Mutations in a minibinder against Dorea Lon protease 2

The site on Lon protease 2 from Dorea posed a problem of mixed chemistry: aliphatic and aromatic side chains, spread over a helix and nearby loops, lay among charged and polar groups. A binder had to cover the former without stranding the latter away from water. All structures and effects described here were computed, with each predicted complex judged at its interface, and none was measured.

Target sequence: MLDSSHYAMLEVKEKVLRYMACQKYLGKNYGAVMLLAGPPGVGKTSIAVSIAKAMGRPCVKISLAGVSDALFLRGTQTVFNNAKPGRIVDALVHGKSFCPLILLDEIDKMGSSIEHGCPENVLLDILDSDRSKFVDNYLGFPLDLSNVIFVATTNSLEPLSPILQDRLDIVELPPYTIRDKKQIVKGYIWPKLIKEYQIEQVDIEEDAIEELIALCPEEGVRDLERICRKICESVISLYQLGVNPPADIASGRAHIVRWTMVLRRPKRSVDLQKCAVEVCHAIA

Starting binder: SYADLSPEERAEVRAQADERLEQELELLVIEGKERAASGRPLSDAEAQRKFERIIERYGAAFR

Predicted structure:
């Protein structure tokens, strides 16, 4: 028996694999541009990077969050001071490839400008099935982008115009399941953080991970990672106070979670030193 | 070779290649403007091939 979350992940994998196979077989001008849609922290960027790796292409990310100026993408004409190529051309230059994978990140967060045009219109030109005629204002001649793979991301479909959505092959990424979140914390988040904070001797038990997940009612892992970071900082604070948890604190990690939850929601009656002592008594 | 370099050495080689590539791109843009002004514009195909050759020249160093 499969849950809806499991079906959606299988469908995403199948769509991505089909896209890659078609791109390798057909080459230029294959199909619509893929749009990875889903809540923050569900792996949209990592999928794009994985596609680039599997296809042997450099991956260049273009962040569109807060971009309201079409000249950002198209560049400025050489008649103006400080003219420069737009970000599309710049992606080819820095990728050192005329066939990179270009990741158009957070297209739902584009703005518009009366003076300099709407970046959405530039995207519509890129999404045209005949990508052979992209014009950058700095270059002054059209470029054939048909060998470039474009992947876009969005957190939500609602800000996107129907015209833009119609030009995209939308792949919806489901929220992470509880099982997914456990694997991400154990296999990625926690190892990364304990290395970053130089507390690699500190491990996290499954039951502590489960409690953290329950406290973070989110679709991705953004809040979950933030809480894990706070826990690591709290562990360092214990060491600075001369309070060392036992080397074998696996059974105490659920207690560390609760101690950090108290610190995360500070009340006038709770202080860091008191909470550190309570955690150490419970672990001992 | 590039693969044998330290991370710091790779960053320096990449920075030098970026600078040279940008200079060549600027020269291509200037050529395009001069050709247009003289009534002999670069064809779209010719301009594209020139751009691709610039990219390929500097991309090969990183394979």
């Amino acid at each position: 028996m499969l849950d809806s979350s499991h079906y959606a992940m299988l469908e995403v994998k199948e769509k991505v694999l089909r896209y890659m196979a078609c791109q390798k077989y057909l080459g230029k001008n294959y199909g619509a541009v893929m749009l990875l849609a889903g809540p923050p922290g569900v792996g949209k960027t990592s999928i794009a990077v994985s596609i680039a790796k599997a296809m042997g292409r450099p991956c260049v990310k273009i962040s569109l969050a807060g971009v309201s100026d079409a000249l950002f993408l198209r560049g400025t004409q050489t008649v103006f001071n400080n003219a420069k190529p737009g970000r599309i051309v710049d992606a080819l230059v820095h990728g050192k490839s005329f066939c990179p994978l270009i990741l158009l990140d957070e297209i739902d967060k584009m703005g518009s400008s009366i003076e300099h045009g709407c970046p959405e219109n530039v995207l519509l030109d890129i999404l045209d099935s005949d990508r052979s005629k992209f014009v950058d204002n700095y270059l002054g001649f059209p470029l054939d982008l048909s060998n470039v793979i474009f992947v876009a991301t969005t957190n939500s479909l609602e800000p996107l115009s129907p015209i833009l959505q119609d030009r995209l092959d939308i792949v919806e990424l489901p929220p992470y399941t509880i099982r997914d979140k456990k694997q991400i914390v154990k296999g990625y988040i926690w190892p990364k953080l304990i290395k970053e904070y130089q507390i690699e001797q500190v491990d996290i038990e499954e039951d502590a991970i489960e409690e953290l997940i329950a406290l973070c009612p989110e679709e991705g892992v953004r809040d979950l990672e933030r809480i894990c970071r706070k826990i690591c900082e709290s562990v360092i604070s214990l060491y600075q106070l001369g309070v060392n948890p036992p080397a074998d604190i696996a059974s105490g990690r659920a207690h560390i979670v609760r101690w950090t939850m108290v610190l995360r929601r500070p009340k006038r009656s709770v202080d860091l030193q008191k909470c550190a002592v309570e955690v150490c008594h419970a672990i001992a | 070779s590039y693969a044998d370099l330290s991370p710091e050495e790779r960053a320096e080689v990449r920075a030098q290649a970026d600078e040279r590539l940008e200079q060549e791109l600027e020269l291509l843009v200037i050529e395009g403007k001069e050709r247009a002004a003289s009534g002999r514009p670069l064809s779209d195909a010719e301009a594209q091939r020139k751009f691709e050759r610039i990219i390929e020249r500097y991309g090969a160093a990183f394979r």

The 63-residue binder presented two helices to the target. The first ran past target Val93, Tyr138, Leu139 and Phe141, and the second met the Val89 to Phe98 region and the loop from Phe141 to Asp144. Each candidate was made from the best design so far and compared with it.

Candidate 1. In this model, V29F appeared to leave the binder far worse at binding the target. Val29, in the binder's first helix, had rested against target Tyr138 and Leu139. With phenylalanine there, the binder could not be placed reliably, suggesting that the space suited a compact hydrophobic group and could not take a ring.

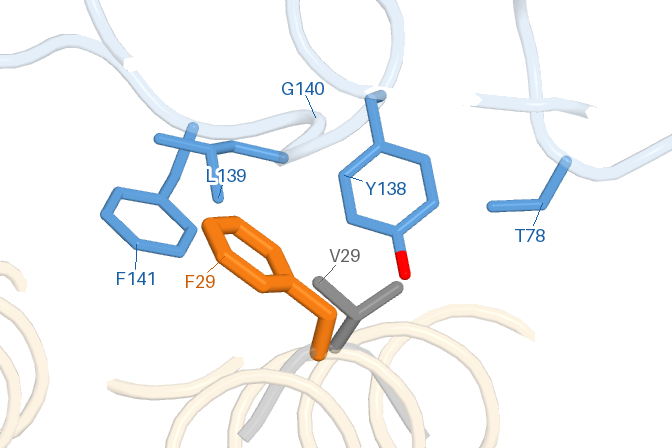
V29F on the earlier design's pose near target Tyr138 and Leu139, with the old side chain gray, the new one orange and target residues blue. Each close-up shows one of several predicted models, with close polar atoms joined by dashes; some don't hold up in repeat predictions, and the text doesn't count them.

Candidate 2. When introduced together, F51L and I55W severely impaired predicted binding. In the binder's second helix, Phe51 had contacted target Val89, Leu92, Phe141 and Leu143, while Ile55 lay against Val93, Lys96 and Ser97. No dependable complex emerged. Leucine may have left a gap, or tryptophan may have crowded the target helix; the two effects could not be separated.

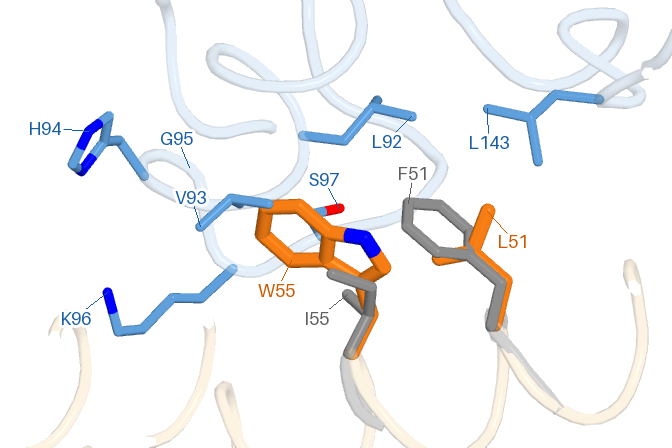
F51L and I55W on the earlier design's pose, with target Leu92, Val93, Lys96 and Leu143.

Candidate 3. After L21K, the binder was predicted to hold the target much more loosely than the best design so far did. Leu21 of the first helix had covered target Val93, and the mutant's placement was uncertain. Lysine probably suffered from bringing a positive charge to a nonpolar contact near target Lys96.

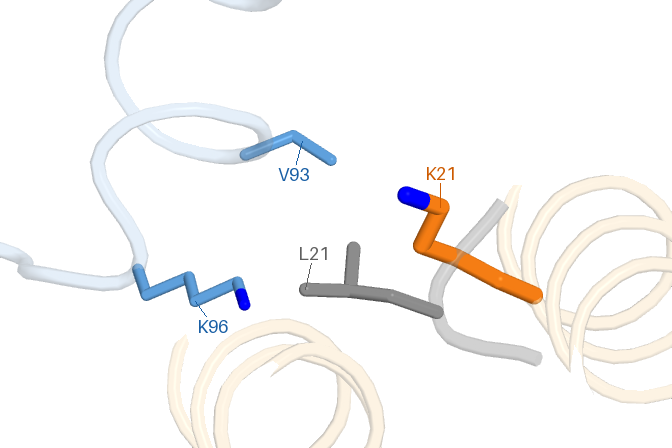
L21K beside target Val93 and Lys96.

Candidate 4. With Q48Y, the binder was expected to bind worse. Gln48 of the second helix had lain against target Leu143 and Asp144 and hydrogen-bonded to the Asp144 backbone. The tyrosine variant had no well-defined binding mode, plausibly because a rigid ring could not reproduce the amide's bond.

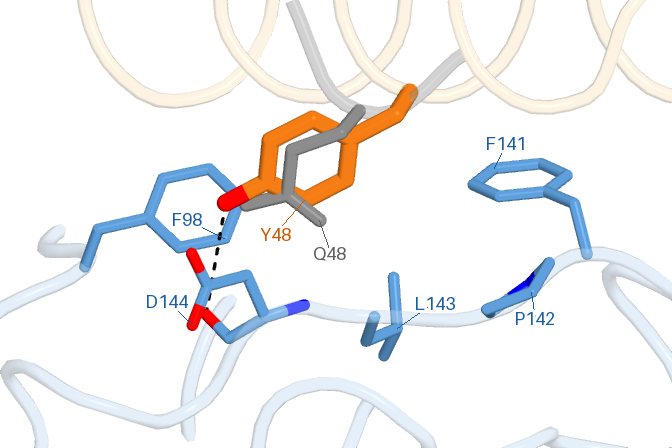
Q48Y with target Phe98, Leu143 and Asp144.

Candidate 5. In the model, A47V appeared to weaken binding. Alanine and valine at this second-helix position both touched target Phe141, and binder Asp44 even gained a salt bridge to target Lys133. The contacts did not explain the loss, although valine's branching close to the backbone may have fitted poorly here.

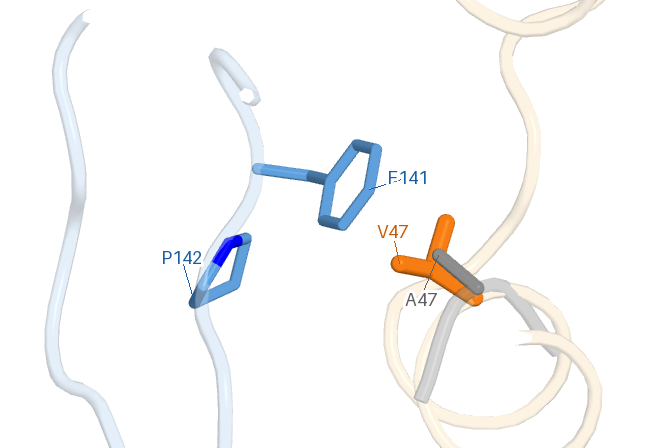
A47V near target Phe141 and Pro142.

Candidate 6. Introduced as a pair, L25M and A47L improved predicted binding. In the first helix, Leu25 had contacted target Leu139, whereas the longer, more flexible methionine reached Pro85 and Tyr138. Binder Leu47 kept the contact with target Phe141. Binder Phe51 exchanged target Leu92 for Leu139, and binder Ile55 gained target Phe98. The hydrophobic face seemed to have settled into a better fit, though neither mutation could be credited alone. Both were carried forward.

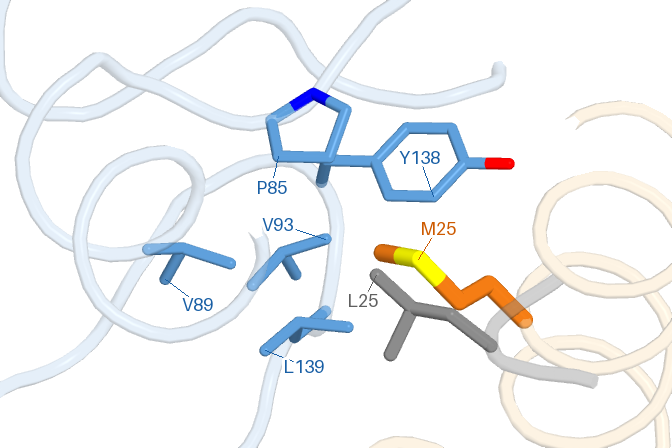
L25M with target Pro85, Tyr138 and Leu139.

Candidate 7. After D44Y, the modelled hold on the target was far looser than that of the best design so far. Asp44 of the second helix had sat against target Pro142, and with tyrosine the complex was no longer predicted with confidence. Aromatic rings often stack well on proline, but this spot may have had room only for a short polar group.

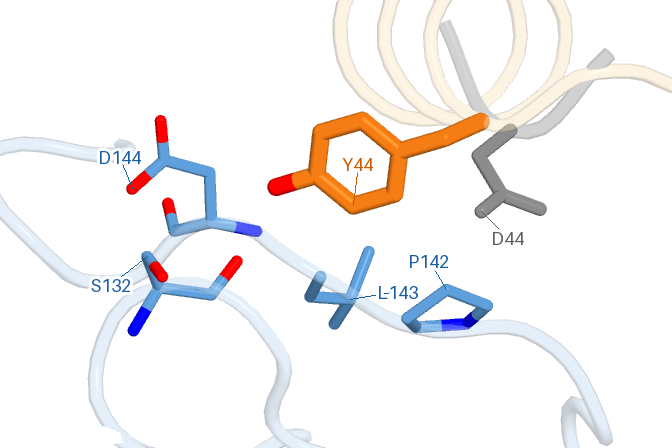
D44Y on the earlier design's pose, near target Pro142 and Asp144.

Candidate 8. Once Y58I was made, the binder was expected to bind much worse. Tyr58, late in the second helix, had leaned on target Val93, and the isoleucine variant found no reliable position. Hydrophobicity alone was apparently insufficient, with the ring's reach or flat shape perhaps being needed.

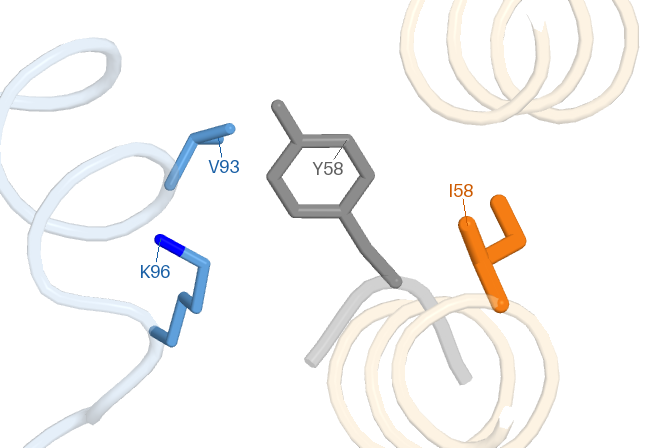
Y58I on the earlier design's pose, with target Val93 and Lys96.

Candidate 9. In this model, E26D appeared to leave the binder about as good at binding as before. Glu26 of the first helix had only grazed target Tyr138. The shorter aspartate hydrogen-bonded to it, and binder Lys33 gained contact with target Thr78. A bond at the rim may gain little when it merely replaces bonds to water. The mutation was not kept.

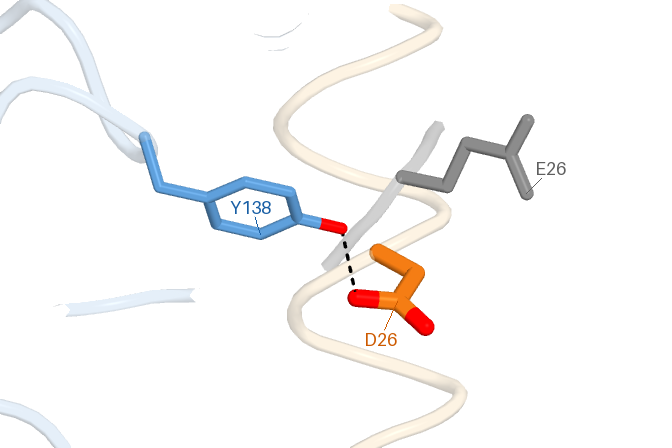
E26D beside target Tyr138.

Candidate 10. When combined in this binder, F51A and E52D greatly impaired computed binding. Binder Phe51 had by then spanned target Val89, Phe98, Leu139, Phe141 and Leu143, with its neighbour Glu52 also touching Phe98. The double mutant could not be docked convincingly. Removing the central ring was the likelier cause, but shortening the glutamate may have contributed.

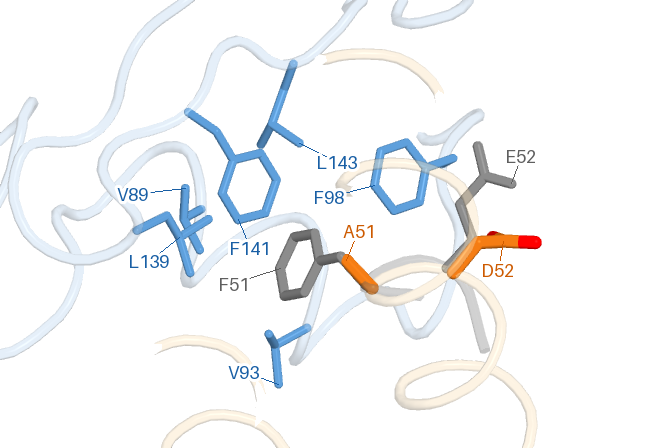
F51A and E52D on the earlier design's pose, with target Val89, Phe98, Leu139, Phe141 and Leu143.

Candidate 11. After F51M and F62Y, the binder was predicted to grip the target far less tightly than the best design so far did. Binder Phe51 had filled the same hydrophobic patch, and Phe62, near the binder's C-terminus, had rested on target Lys96. The new arrangement was uncertain. Methionine may have been too slender to replace a ring, although the hydroxyl added at position 62 could also have been responsible.

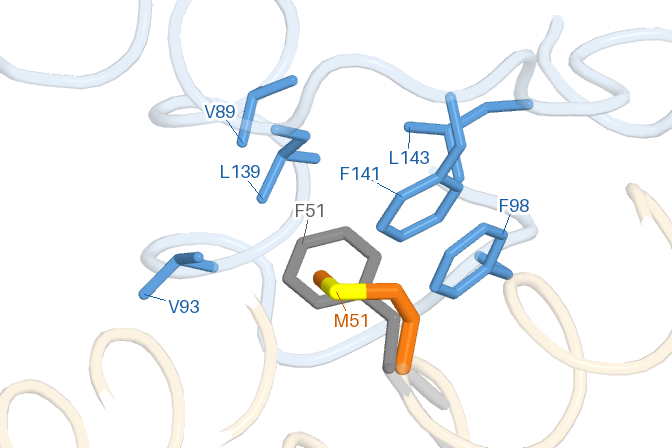
F51M on the earlier design's pose, among target Val89, Phe98, Leu139, Phe141 and Leu143.

Candidate 12. With M25L and Q48S, the binder was expected to bind less well. Restored to leucine, binder residue 25 touched target Tyr138 and Leu139 but no longer Pro85. Ser48 only brushed target Phe141 to Leu143, losing the glutamine's contact with Phe98 and its bond to the Asp144 backbone. Binder Ile55 also lost target Leu92 and Phe98. A new hydrogen bond from binder Glu22 to target His94 and a contact between binder Phe51 and target Val93 apparently did not compensate. Either shortened side chain could have caused the decline.

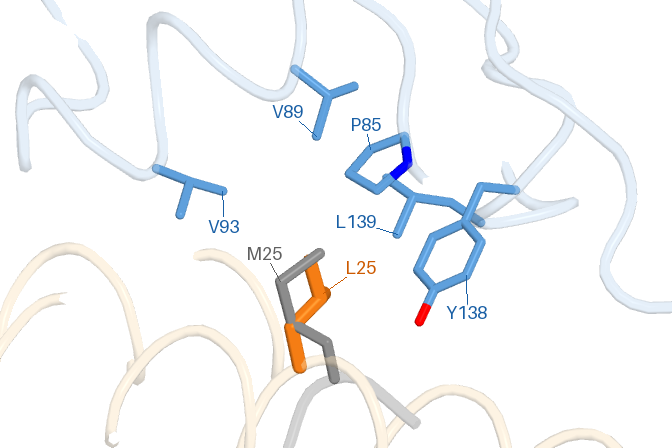
M25L with target Pro85, Tyr138 and Leu139.

Candidate 13. In the model, G59A appeared to make the binder better at binding. Gly59 of the second helix had scarcely reached target Lys96, whereas alanine sat against it. The added methyl probably filled a small gap beside the lysine and may also have steadied the helix. This mutation was retained.

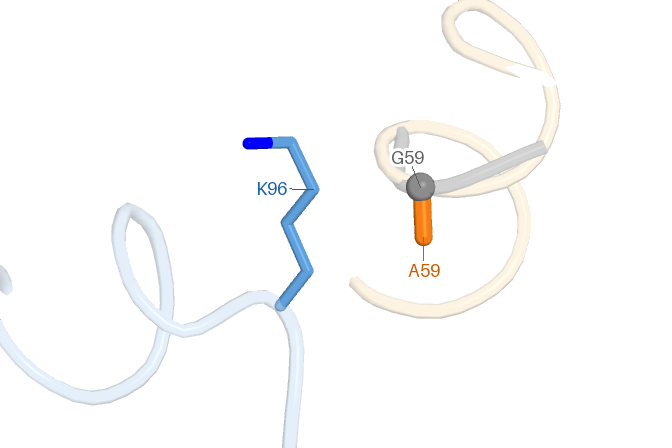
G59A beside target Lys96.

Candidate 14. When introduced, L27D had essentially no effect on predicted binding. Neither residue at this first-helix position made lasting contact with the target, which probably explained why so large a chemical change was tolerated. It was not carried forward.

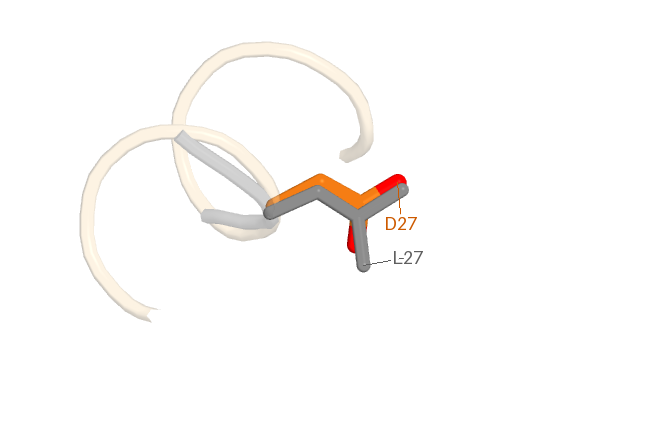
L27D, with no target residue close enough to be drawn.

Candidate 15. After Q48E, the computed hold on the target was much looser than in the best design so far. Binder Gln48 had contacted target Leu143 and bonded to the Asp144 backbone, but the glutamate variant gave no trustworthy complex. Although nearly identical in shape, glutamate cannot donate a hydrogen bond when ionized, and its charge may have repelled Asp144. Together with the tyrosine and serine variants, this pointed to a preference for a long, neutral amide.

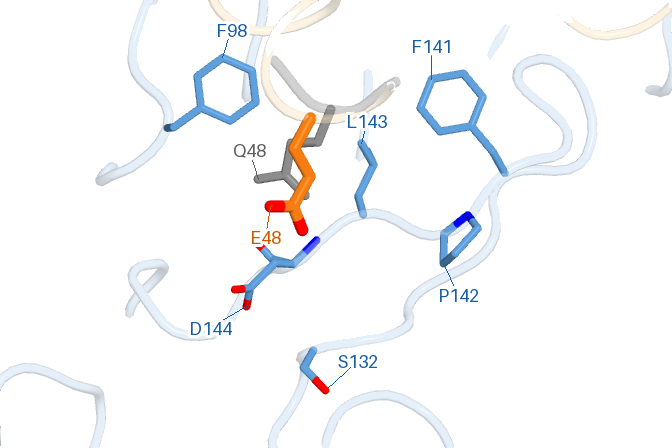
Q48E on the earlier design's pose, near target Phe98, Leu143 and Asp144.

Candidate 16. With L21V, the binder was expected to bind better. Valine kept the first helix's contact with target Val93, while binder Ile55 gained target Ser97 and binder Tyr58 gained target His94. The smaller side chain may have let the second helix settle closer while, unlike lysine, keeping this contact nonpolar. The mutation was kept.

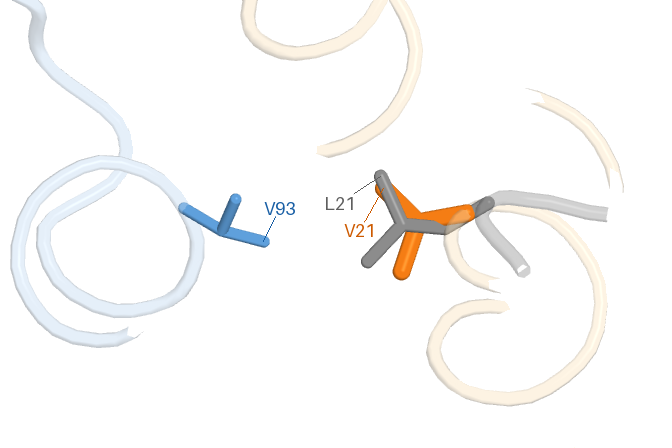
L21V beside target Val93.

The best design overall was candidate 16, carrying L21V, L25M, A47L and G59A. Its interface was predicted with confidence, and its computed binding was far better than that of the starting binder.

Final binder: SYADLSPEERAEVRAQADERVEQEMELLVIEGKERAASGRPLSDAELQRKFERIIERYAAAFR

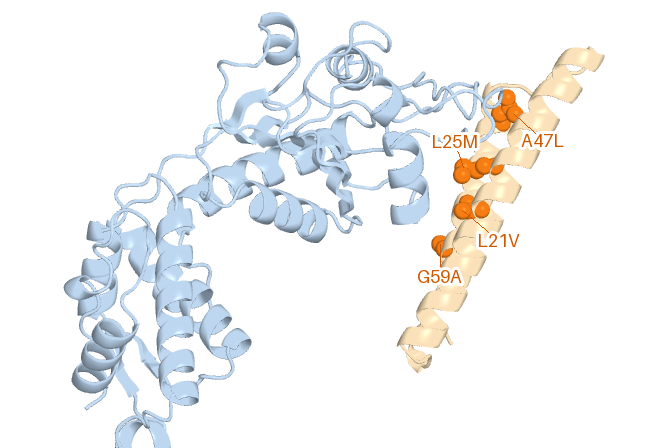
The final complex, with the target pale blue, the binder pale orange and side chains that differ from the start shown as orange spheres.

For this target, the predictions favored a closely fitted hydrophobic face. At its centre, binder Phe51 covered target Val89, Val93, Phe98, Leu139 and Leu143, with Ile55 alongside. Every candidate replacing Phe51 fared far worse, though each carried a second mutation. Around this core, the models favored compact aliphatic groups at binder position 21 against target Val93 and at 29 against Tyr138 and Leu139, and the pairing of Met25 and Leu47 against target Pro85 and Phe141. They also favored a ring at binder position 58 and a methyl at 59, both near target Lys96, a neutral amide at 48 for the target's Asp144 backbone, and the short Asp44 beside target Pro142.

The predictions disfavored aromatic bulk at binder positions 29, 44 and 48, lysine at 21, glutamate at 48, valine at 47 and isoleucine at 58. The peripheral changes tried at 26 and 27 offered no predicted gain.